Q: The target is the hypervirulence associated protein TUDOR domain-containing protein from Cryptococcaceae, with this sequence: MSAPNKPLQLDPSQIYLQVSHSVSQPPPNPITKTGHQLRYVGQVGELEGEGVWQVIRPDGQVVKRGEEDWTKGEKSVVEEVKKLQGVKGVKVMPEVKQRPKRSEF

The starting minibinder is: GIEDLERVWSDPGKSDREVERFFRRIQRELRRLERRYRGRRRLRRLIRLMLRSIRALLRDGGKPSPESYLRVVLALKFYEQFRREVRRVLQ

Structure prediction before any mutation:
């Protein structure tokens, strides 16, 4: 009987980071020099070394995809997270785009 | 193959149906591998983990989402482990 663990539920309008670690997770909710806060959401399936982190604006609101402040700050936030102890890699989760519709006549 | 999961998931030129068709092809390949390696417990387990991810992707019909991306990531990580284990067993 499988455990009642739920997969992560993510909002496609929000920004998430996939963070690879070689050790225990970084401290919960680090704050970058730009004032962004990172909130741990969970791991990728059974992969303990692959975490998913939500990005929070300095004003406490969740970062939404397409916001100018995020577009300007993304590189800095990513580079700062890469410098955290135990972090091996950081990738911004890709934009979810509606796929083209094809006629099958 | 399996190694193309992320590329196909992210391809702006593919419809949901085309992506779904690709996932079905991967499912068939994984089922064939499961039968081929049925006598190897670790390989069989890794293949079943990949199949779980592919079945979840198929339940979504090829539709993109943050969750489907993570299912692709998970399948690829198990594929890397699978490839390493095959090499270890065959040396």
């Amino acid at each position: 009987m499988s455990a009642p663990n739920k997969p992560l539920q993510l909002d496609p309008s929000q920004i998430y980071l996939q963070v690879s670690h070689s050790v225990s997770q970084p401290p919960p909710n680090p704050i970058t020099k730009t004032g962004h806060q990172l909130r741990y959401v969970g791991q990728v399936g059974e992969l303990e070394g692959e975490g998913v982190w939500q990005v929070i604006r300095p004003d406490g609101q969740v970062v939404k995809r397409g916001e100018e402040d995020w577009t300007k700050g993304e590189k800095s936030v990513v580079e700062e997270v890469k410098k955290l102890q135990g972090v091996k890699g950081v990738k911004v989760m890709p934009e979810v785009k509606q796929r083209p519709k094809r006629s099958e006549f | 193959g399996i190694e193309d999961l992320e590329r196909v998931w992210s391809d702006p030129g593919k419809s949901d149906r085309e992506v779904e068709r690709f996932f079905r092809r991967i499912q068939r390949e994984l089922r064939r591998l499961e039968r081929r390696y049925r006598g190897r417990r670790r390989l069989r387990r890794l293949i079943r983990l990949m199949l779980r991810s592919i079945r979840a992707l198929l339940r979504d019909g090829g539709k993109p989402s943050p969750e489907s991306y993570l299912r692709v990531v998970l399948a690829l990580k198990f594929y890397e482990q699978f490839r390493r284990e095959v090499r270890r067993v065959l040396q």

A: All structures and outcomes here come from a structural model, so they are plausible but untested predictions.

Q: The first variant has tyrosine in place of the binder's Lys14, a loop residue grazing target Arg99 and Pro100, and threonine in place of Leu74, which rests against target Leu47 from helix 4. Is it predicted to be stickier?

A: No, about equally sticky, so the starting design remains the incumbent. Tyr14 makes a backbone hydrogen bond to Arg99, and Thr74 still meets Leu47. Elsewhere, the binder gains packing at target Glu46 and loses some at Pro94 and Arg99, changes that may cancel.

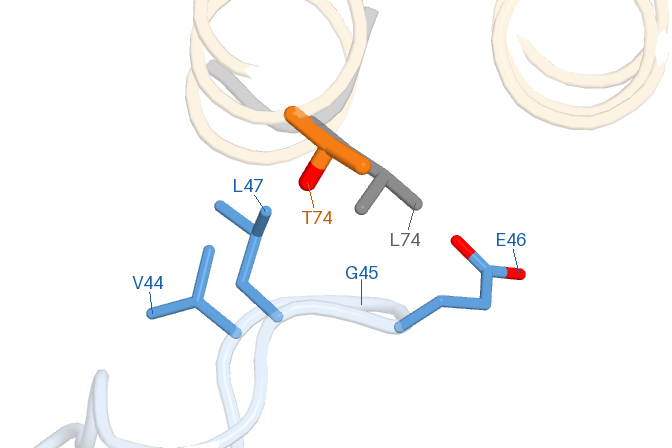
Threonine in place of Leu74 near target Val44, Gly45, Glu46 and Leu47, with the old side chain gray, the new one orange and target residues blue. Here and below, any dashes link polar atoms that lie close in one sampled model; only those that persist from model to model count as bonds in the text.

Q: Take methionine in place of the binder's Arg17, in helix 2 with no lasting target contact, and tyrosine in place of Arg52, which forms a salt bridge from helix 3 to target Glu46. Upgrade or downgrade?

A: A predicted downgrade, and both are dropped. Met17 reaches target Arg102, but Tyr52 finds no partner. Losing the positive charge opposite Glu46 is the likely cost, though neither mutation is seen alone.

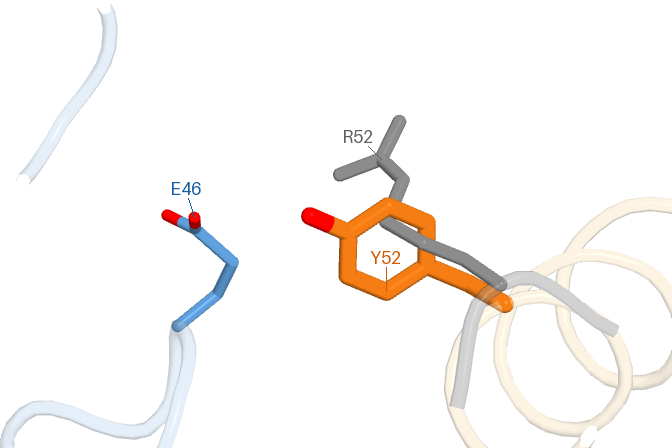
Tyrosine in place of Arg52, with target Glu46.

Q: The binder's Glu6, in helix 1, forms a salt bridge with target Lys91, while its Leu74 lies against target Leu47. True or false: methionine in place of Glu6 with lysine in place of Leu74 would outperform the incumbent.

A: False, the model has them tied, and neither is kept. Met6 loses hold of the target, while Lys74 retains the Leu47 contact and pairs with target Glu46. One salt bridge may be compensating for the other.

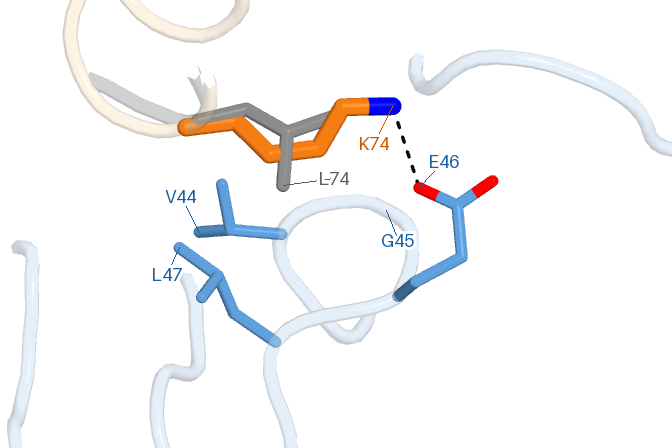
Lysine in place of Leu74, with target Val44, Gly45, Glu46 and Leu47.

Q: Neither Phe23 in the binder's helix 2 nor Ala56 in helix 3 stays in touch with the target. Do tyrosine in place of Phe23 and arginine in place of Ala56 make it stickier?

A: Yes, it is predicted to be stickier, and this variant becomes the incumbent. The new residues don't engage the target either, so contacts cannot explain the gain. They may steady the binder's own fold, but the credit belongs to the pair.

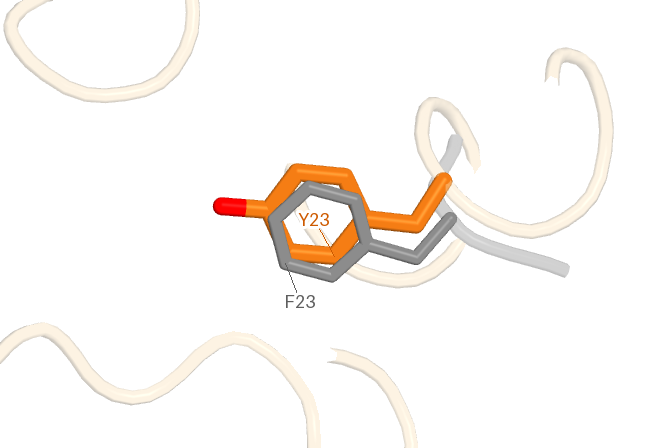
Tyrosine in place of Phe23, with no target residue close enough to draw.

Q: In helix 4, the binder's Tyr69 hydrogen-bonds to target Lys91 and leans on Met93 and Pro94, and its Leu74 meets target Leu47. Is leucine in place of Tyr69, with lysine in place of Leu74, an upgrade or a downgrade?

A: A downgrade in predicted binding, so the incumbent stays. Leu69 keeps the packing and adds target Val96, but it has no hydroxyl for Lys91. Lys74 again pairs with Glu46, while the binder's Gly13 and Ser15 let go of target Arg102. Since Lys74 also appears in a tied variant, suspicion falls on losing the tyrosine, without proof.

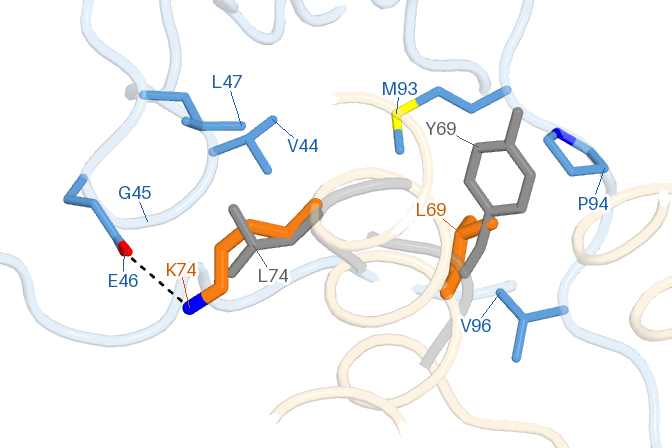
Leucine in place of Tyr69 and lysine in place of Leu74, with target Val44 through Leu47, Met93, Pro94 and Val96.

Q: The binder's Pro64, in the loop before helix 4, nestles against target Val96 and Arg99. True or false: glutamine in place of Pro64 would beat the incumbent.

A: False, it is expected to underperform and is set aside. Gln64 keeps Arg99 and hydrogen-bonds to the backbone of target Lys97, but gives up Val96. The binder's Asp11 gains a backbone bond to Arg99, while its Glu18 loses a salt bridge to Arg102. Proline's ring restricts the backbone, and new hydrogen bonds may not make up for a looser loop.

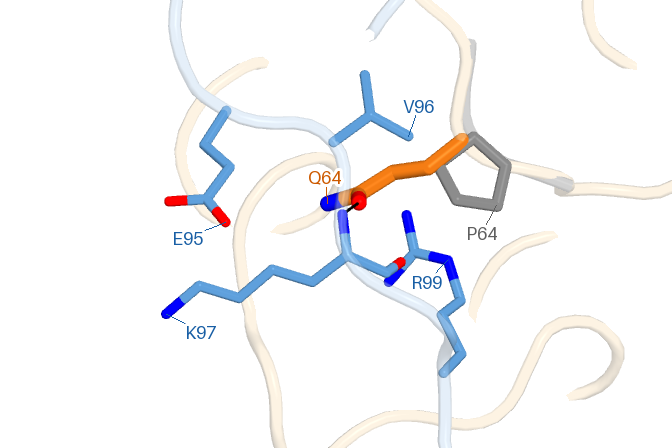
Glutamine in place of Pro64, with target Glu95, Val96, Lys97 and Arg99.

Q: In the incumbent, Phe78 of helix 4 only brushes target Glu46. Does leucine in place of Phe78 make the binder stickier?

A: Yes, stickier in the model, and Leu78 joins Tyr23 and Arg56 in the incumbent. It makes just a glancing contact with target Leu47, so added packing doesn't account for the result. A smaller nonpolar side chain may fit this edge of the interface more easily.

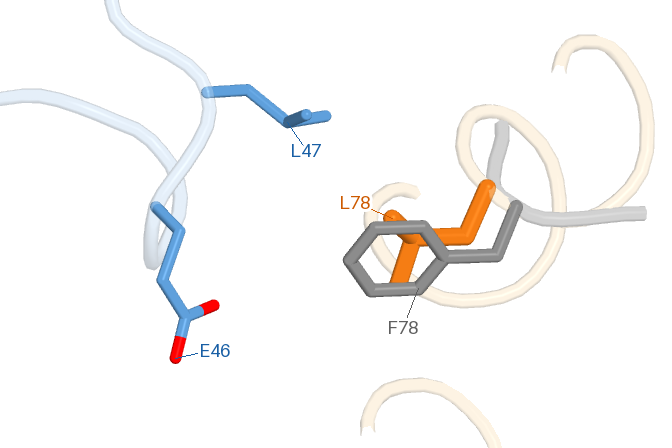
Leucine in place of Phe78, with target Glu46 and Leu47.

Q: The binder's Ile47, in helix 3, has no regular contact with the target. Is valine in place of Ile47 an upgrade or a downgrade?

A: Neither; the prediction is a sideways move, and isoleucine stays. Val47 is also clear of the target, and trimming one carbon from a branched, nonpolar side chain probably disturbs little.

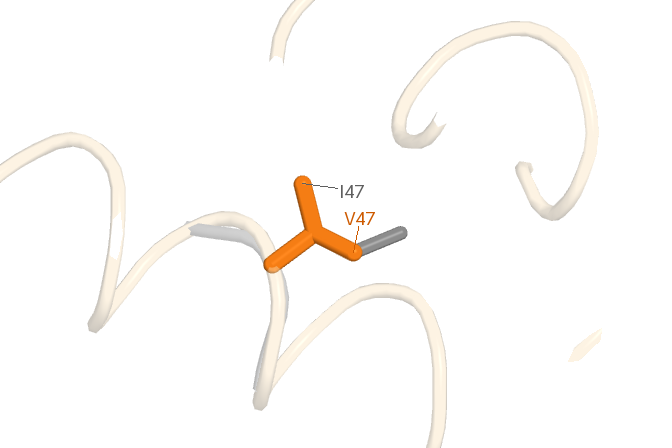
Valine in place of Ile47, with no target residue within drawing range.

Q: True or false: valine in place of the binder's Pro64, the loop residue against target Val96 and Arg99, would outperform the incumbent.

A: False, it is predicted to do worse, so proline stays. Val64 is nonpolar and touches both of the same residues, so the contacts don't explain the loss. Together with the glutamine result, this suggests that proline's shape and rigidity are what count.

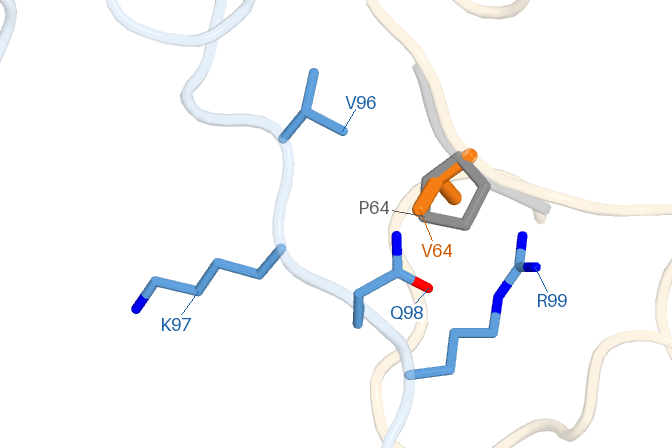
Valine in place of Pro64, with target Val96, Lys97, Gln98 and Arg99.

Q: Ser53 and Leu58, in the binder's helix 3, have no settled target contacts. Do alanine in place of Ser53 and isoleucine in place of Leu58 make it stickier?

A: No, predicted stickiness is about the same, and the incumbent is unchanged. Both mutations roughly preserve size, and neither brings the target within reach, which probably explains the tie.

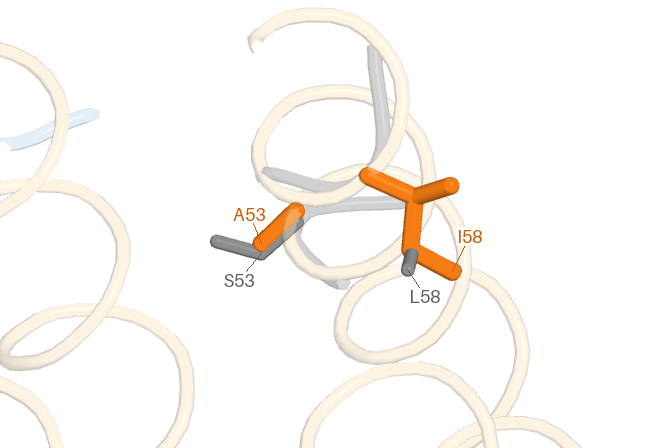
Alanine in place of Ser53 and isoleucine in place of Leu58, with no target residue near enough to show.

Q: The binder's Lys63 sits in the loop before helix 4 without holding the target. Is arginine in place of Lys63 an upgrade or a downgrade?

A: A sideways move in the model, and it isn't adopted. Arg63 keeps the positive charge and likewise finds no partner, so the target presumably sees little difference.

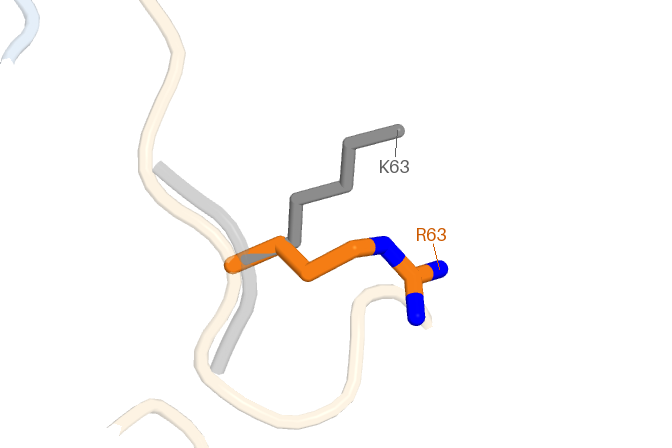
Arginine in place of Lys63, with no target residue close enough to appear.

Q: The binder's Pro64 lies against target Val96 and Arg99, and its Gln81, in helix 4, skims target Leu47. True or false: valine in place of Pro64 with serine in place of Gln81 would beat the incumbent.

A: False, it is predicted to underperform by a wide margin, and both are discarded. Val64 now touches only Val96, Ser81 is off the target, and the binder's Glu18 loses its salt bridge to Arg102. Valine alone costs less, so Ser81 seems to deepen the loss, at least in this combination, perhaps because serine supports a helix poorly.

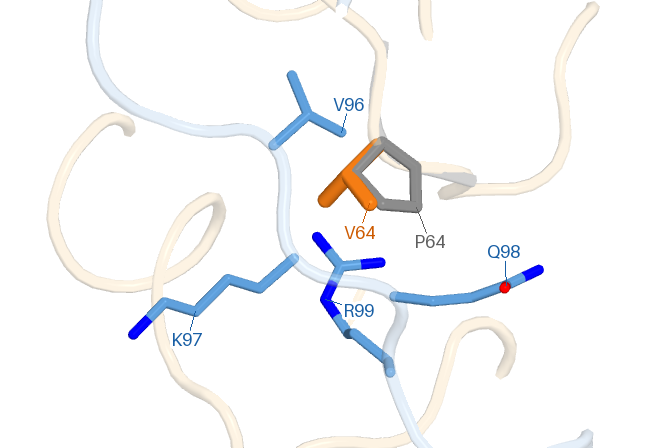
Valine in place of Pro64, with target Val96 through Arg99.

Q: The binder's Ser65, just before helix 4, lightly touches target Val96. Does arginine in place of Ser65 make it stickier?

A: No, it is computed to be less sticky, so serine stays. Arg65 also just grazes Val96, and the binder's Leu70 gains target Val44, leaving no obvious cause among the contacts. Serine often caps the start of a helix, a role arginine may fill poorly.

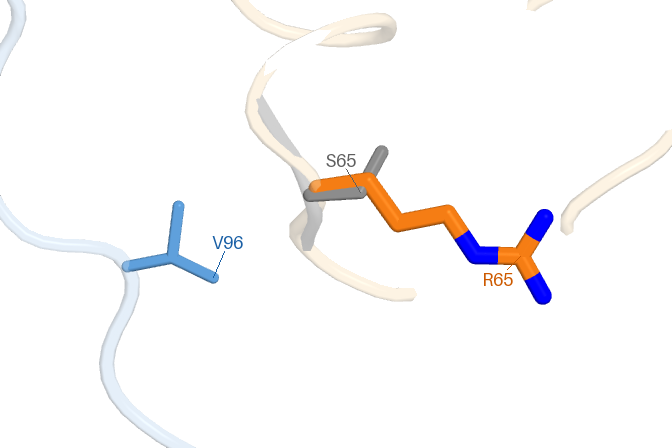
Arginine in place of Ser65, with target Val96.

Q: The binder's loop residue Lys14 brushes target Arg99, Pro100 and Arg102. Is leucine in place of Lys14 an upgrade or a downgrade?

A: Neither; predicted binding is level, and the incumbent stands. Leu14 makes the same faint contacts. Removing a positive charge near arginines might seem helpful, but this side chain is apparently too peripheral to matter.

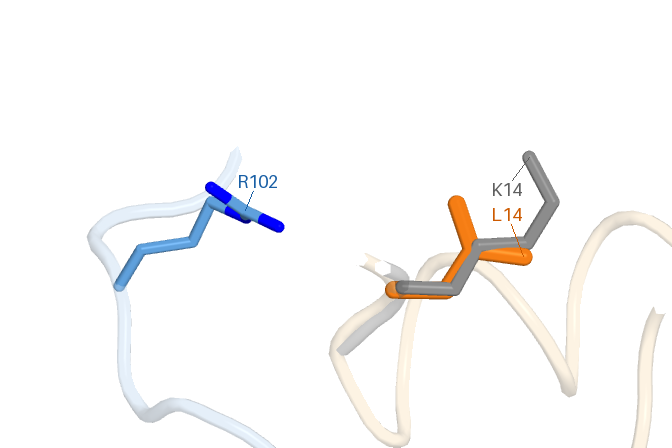
Leucine in place of Lys14, with target Arg102.

Q: Asp16, in the binder's helix 2, presses against target Arg99 and forms a salt bridge with it. True or false: threonine in place of Asp16 would outperform the incumbent.

A: False, the two are predicted to tie, and aspartate is retained. Thr16 keeps the packing without the salt bridge. That charge pair may be dispensable because the binder also holds Arg99 through backbone hydrogen bonds.

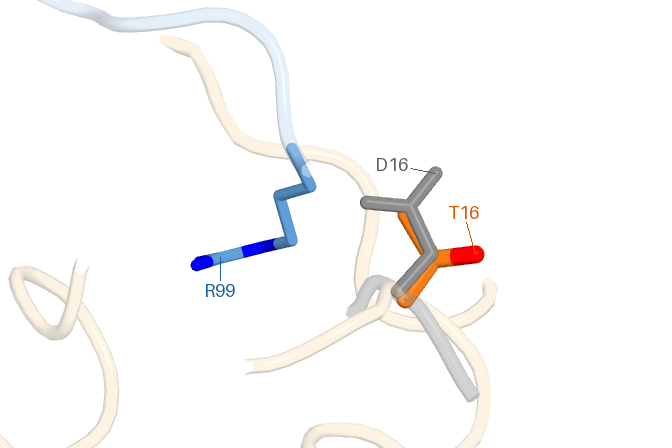
Threonine in place of Asp16, with target Arg99.

Q: The binder's Leu70, in helix 4, fits against target Leu10, Val52 and Met93. Does valine in place of Leu70 make it stickier?

A: No, about equally sticky by prediction, so leucine stays. Val70 keeps Met93 and trades the others for Leu8 and Val44, while the binder's Leu74 gains Val44 and Gly45. This hydrophobic patch seems able to accommodate either side chain.

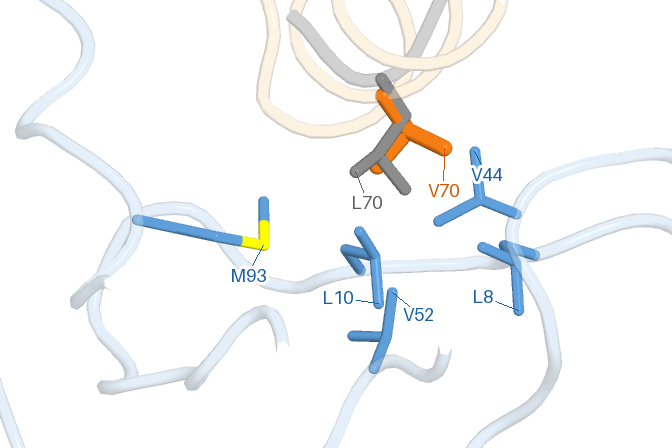
Valine in place of Leu70, with target Leu8, Leu10, Val44, Val52 and Met93.

Q: Which design is best overall?

A: The incumbent carrying Tyr23, Arg56 and Leu78, which is predicted to bind better than the start through a confidently modelled interface. Its sequence is: GIEDLERVWSDPGKSDREVERFYRRIQRELRRLERRYRGRRRLRRLIRLMLRSIRRLLRDGGKPSPESYLRVVLALKLYEQFRREVRRVLQ

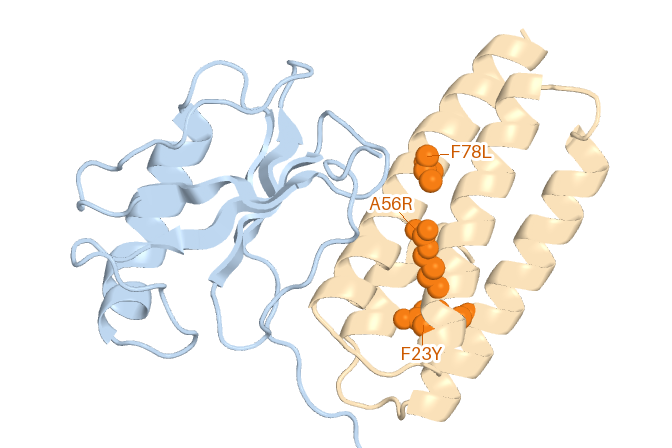
The final complex, with the target pale blue, the binder pale orange and side chains that differ from the start as orange spheres.

Q: What does this target want from a binder?

A: The predictions favor a largely nonpolar face on helix 4. The binder's Pro66 meets target Leu10, Pro12 and Val96, leucine or valine at 70 covers the patch around Met93, and Leu74 meets Leu47. Tyr69 supplies both packing and a hydrogen bond to target Lys91. Just before that helix, Pro64 and Ser65 are preferred over the replacements tried.

Around this face, the binder's Trp9 and Gly62 make backbone hydrogen bonds to target Arg99, and opposite charges pair up: binder Glu6 with Lys91, Glu18 with Arg102, Arg52 with Glu46, and Lys77 with Glu50. The charge on Asp16 appears optional.

The model disfavors replacing Pro64, especially alongside serine at 81, and putting arginine at 65. Less certainly, it argues against losing Arg52 or Tyr69. It favors leucine over phenylalanine at 78, and Tyr23 with Arg56, so positions with little or no target contact deserve attention too.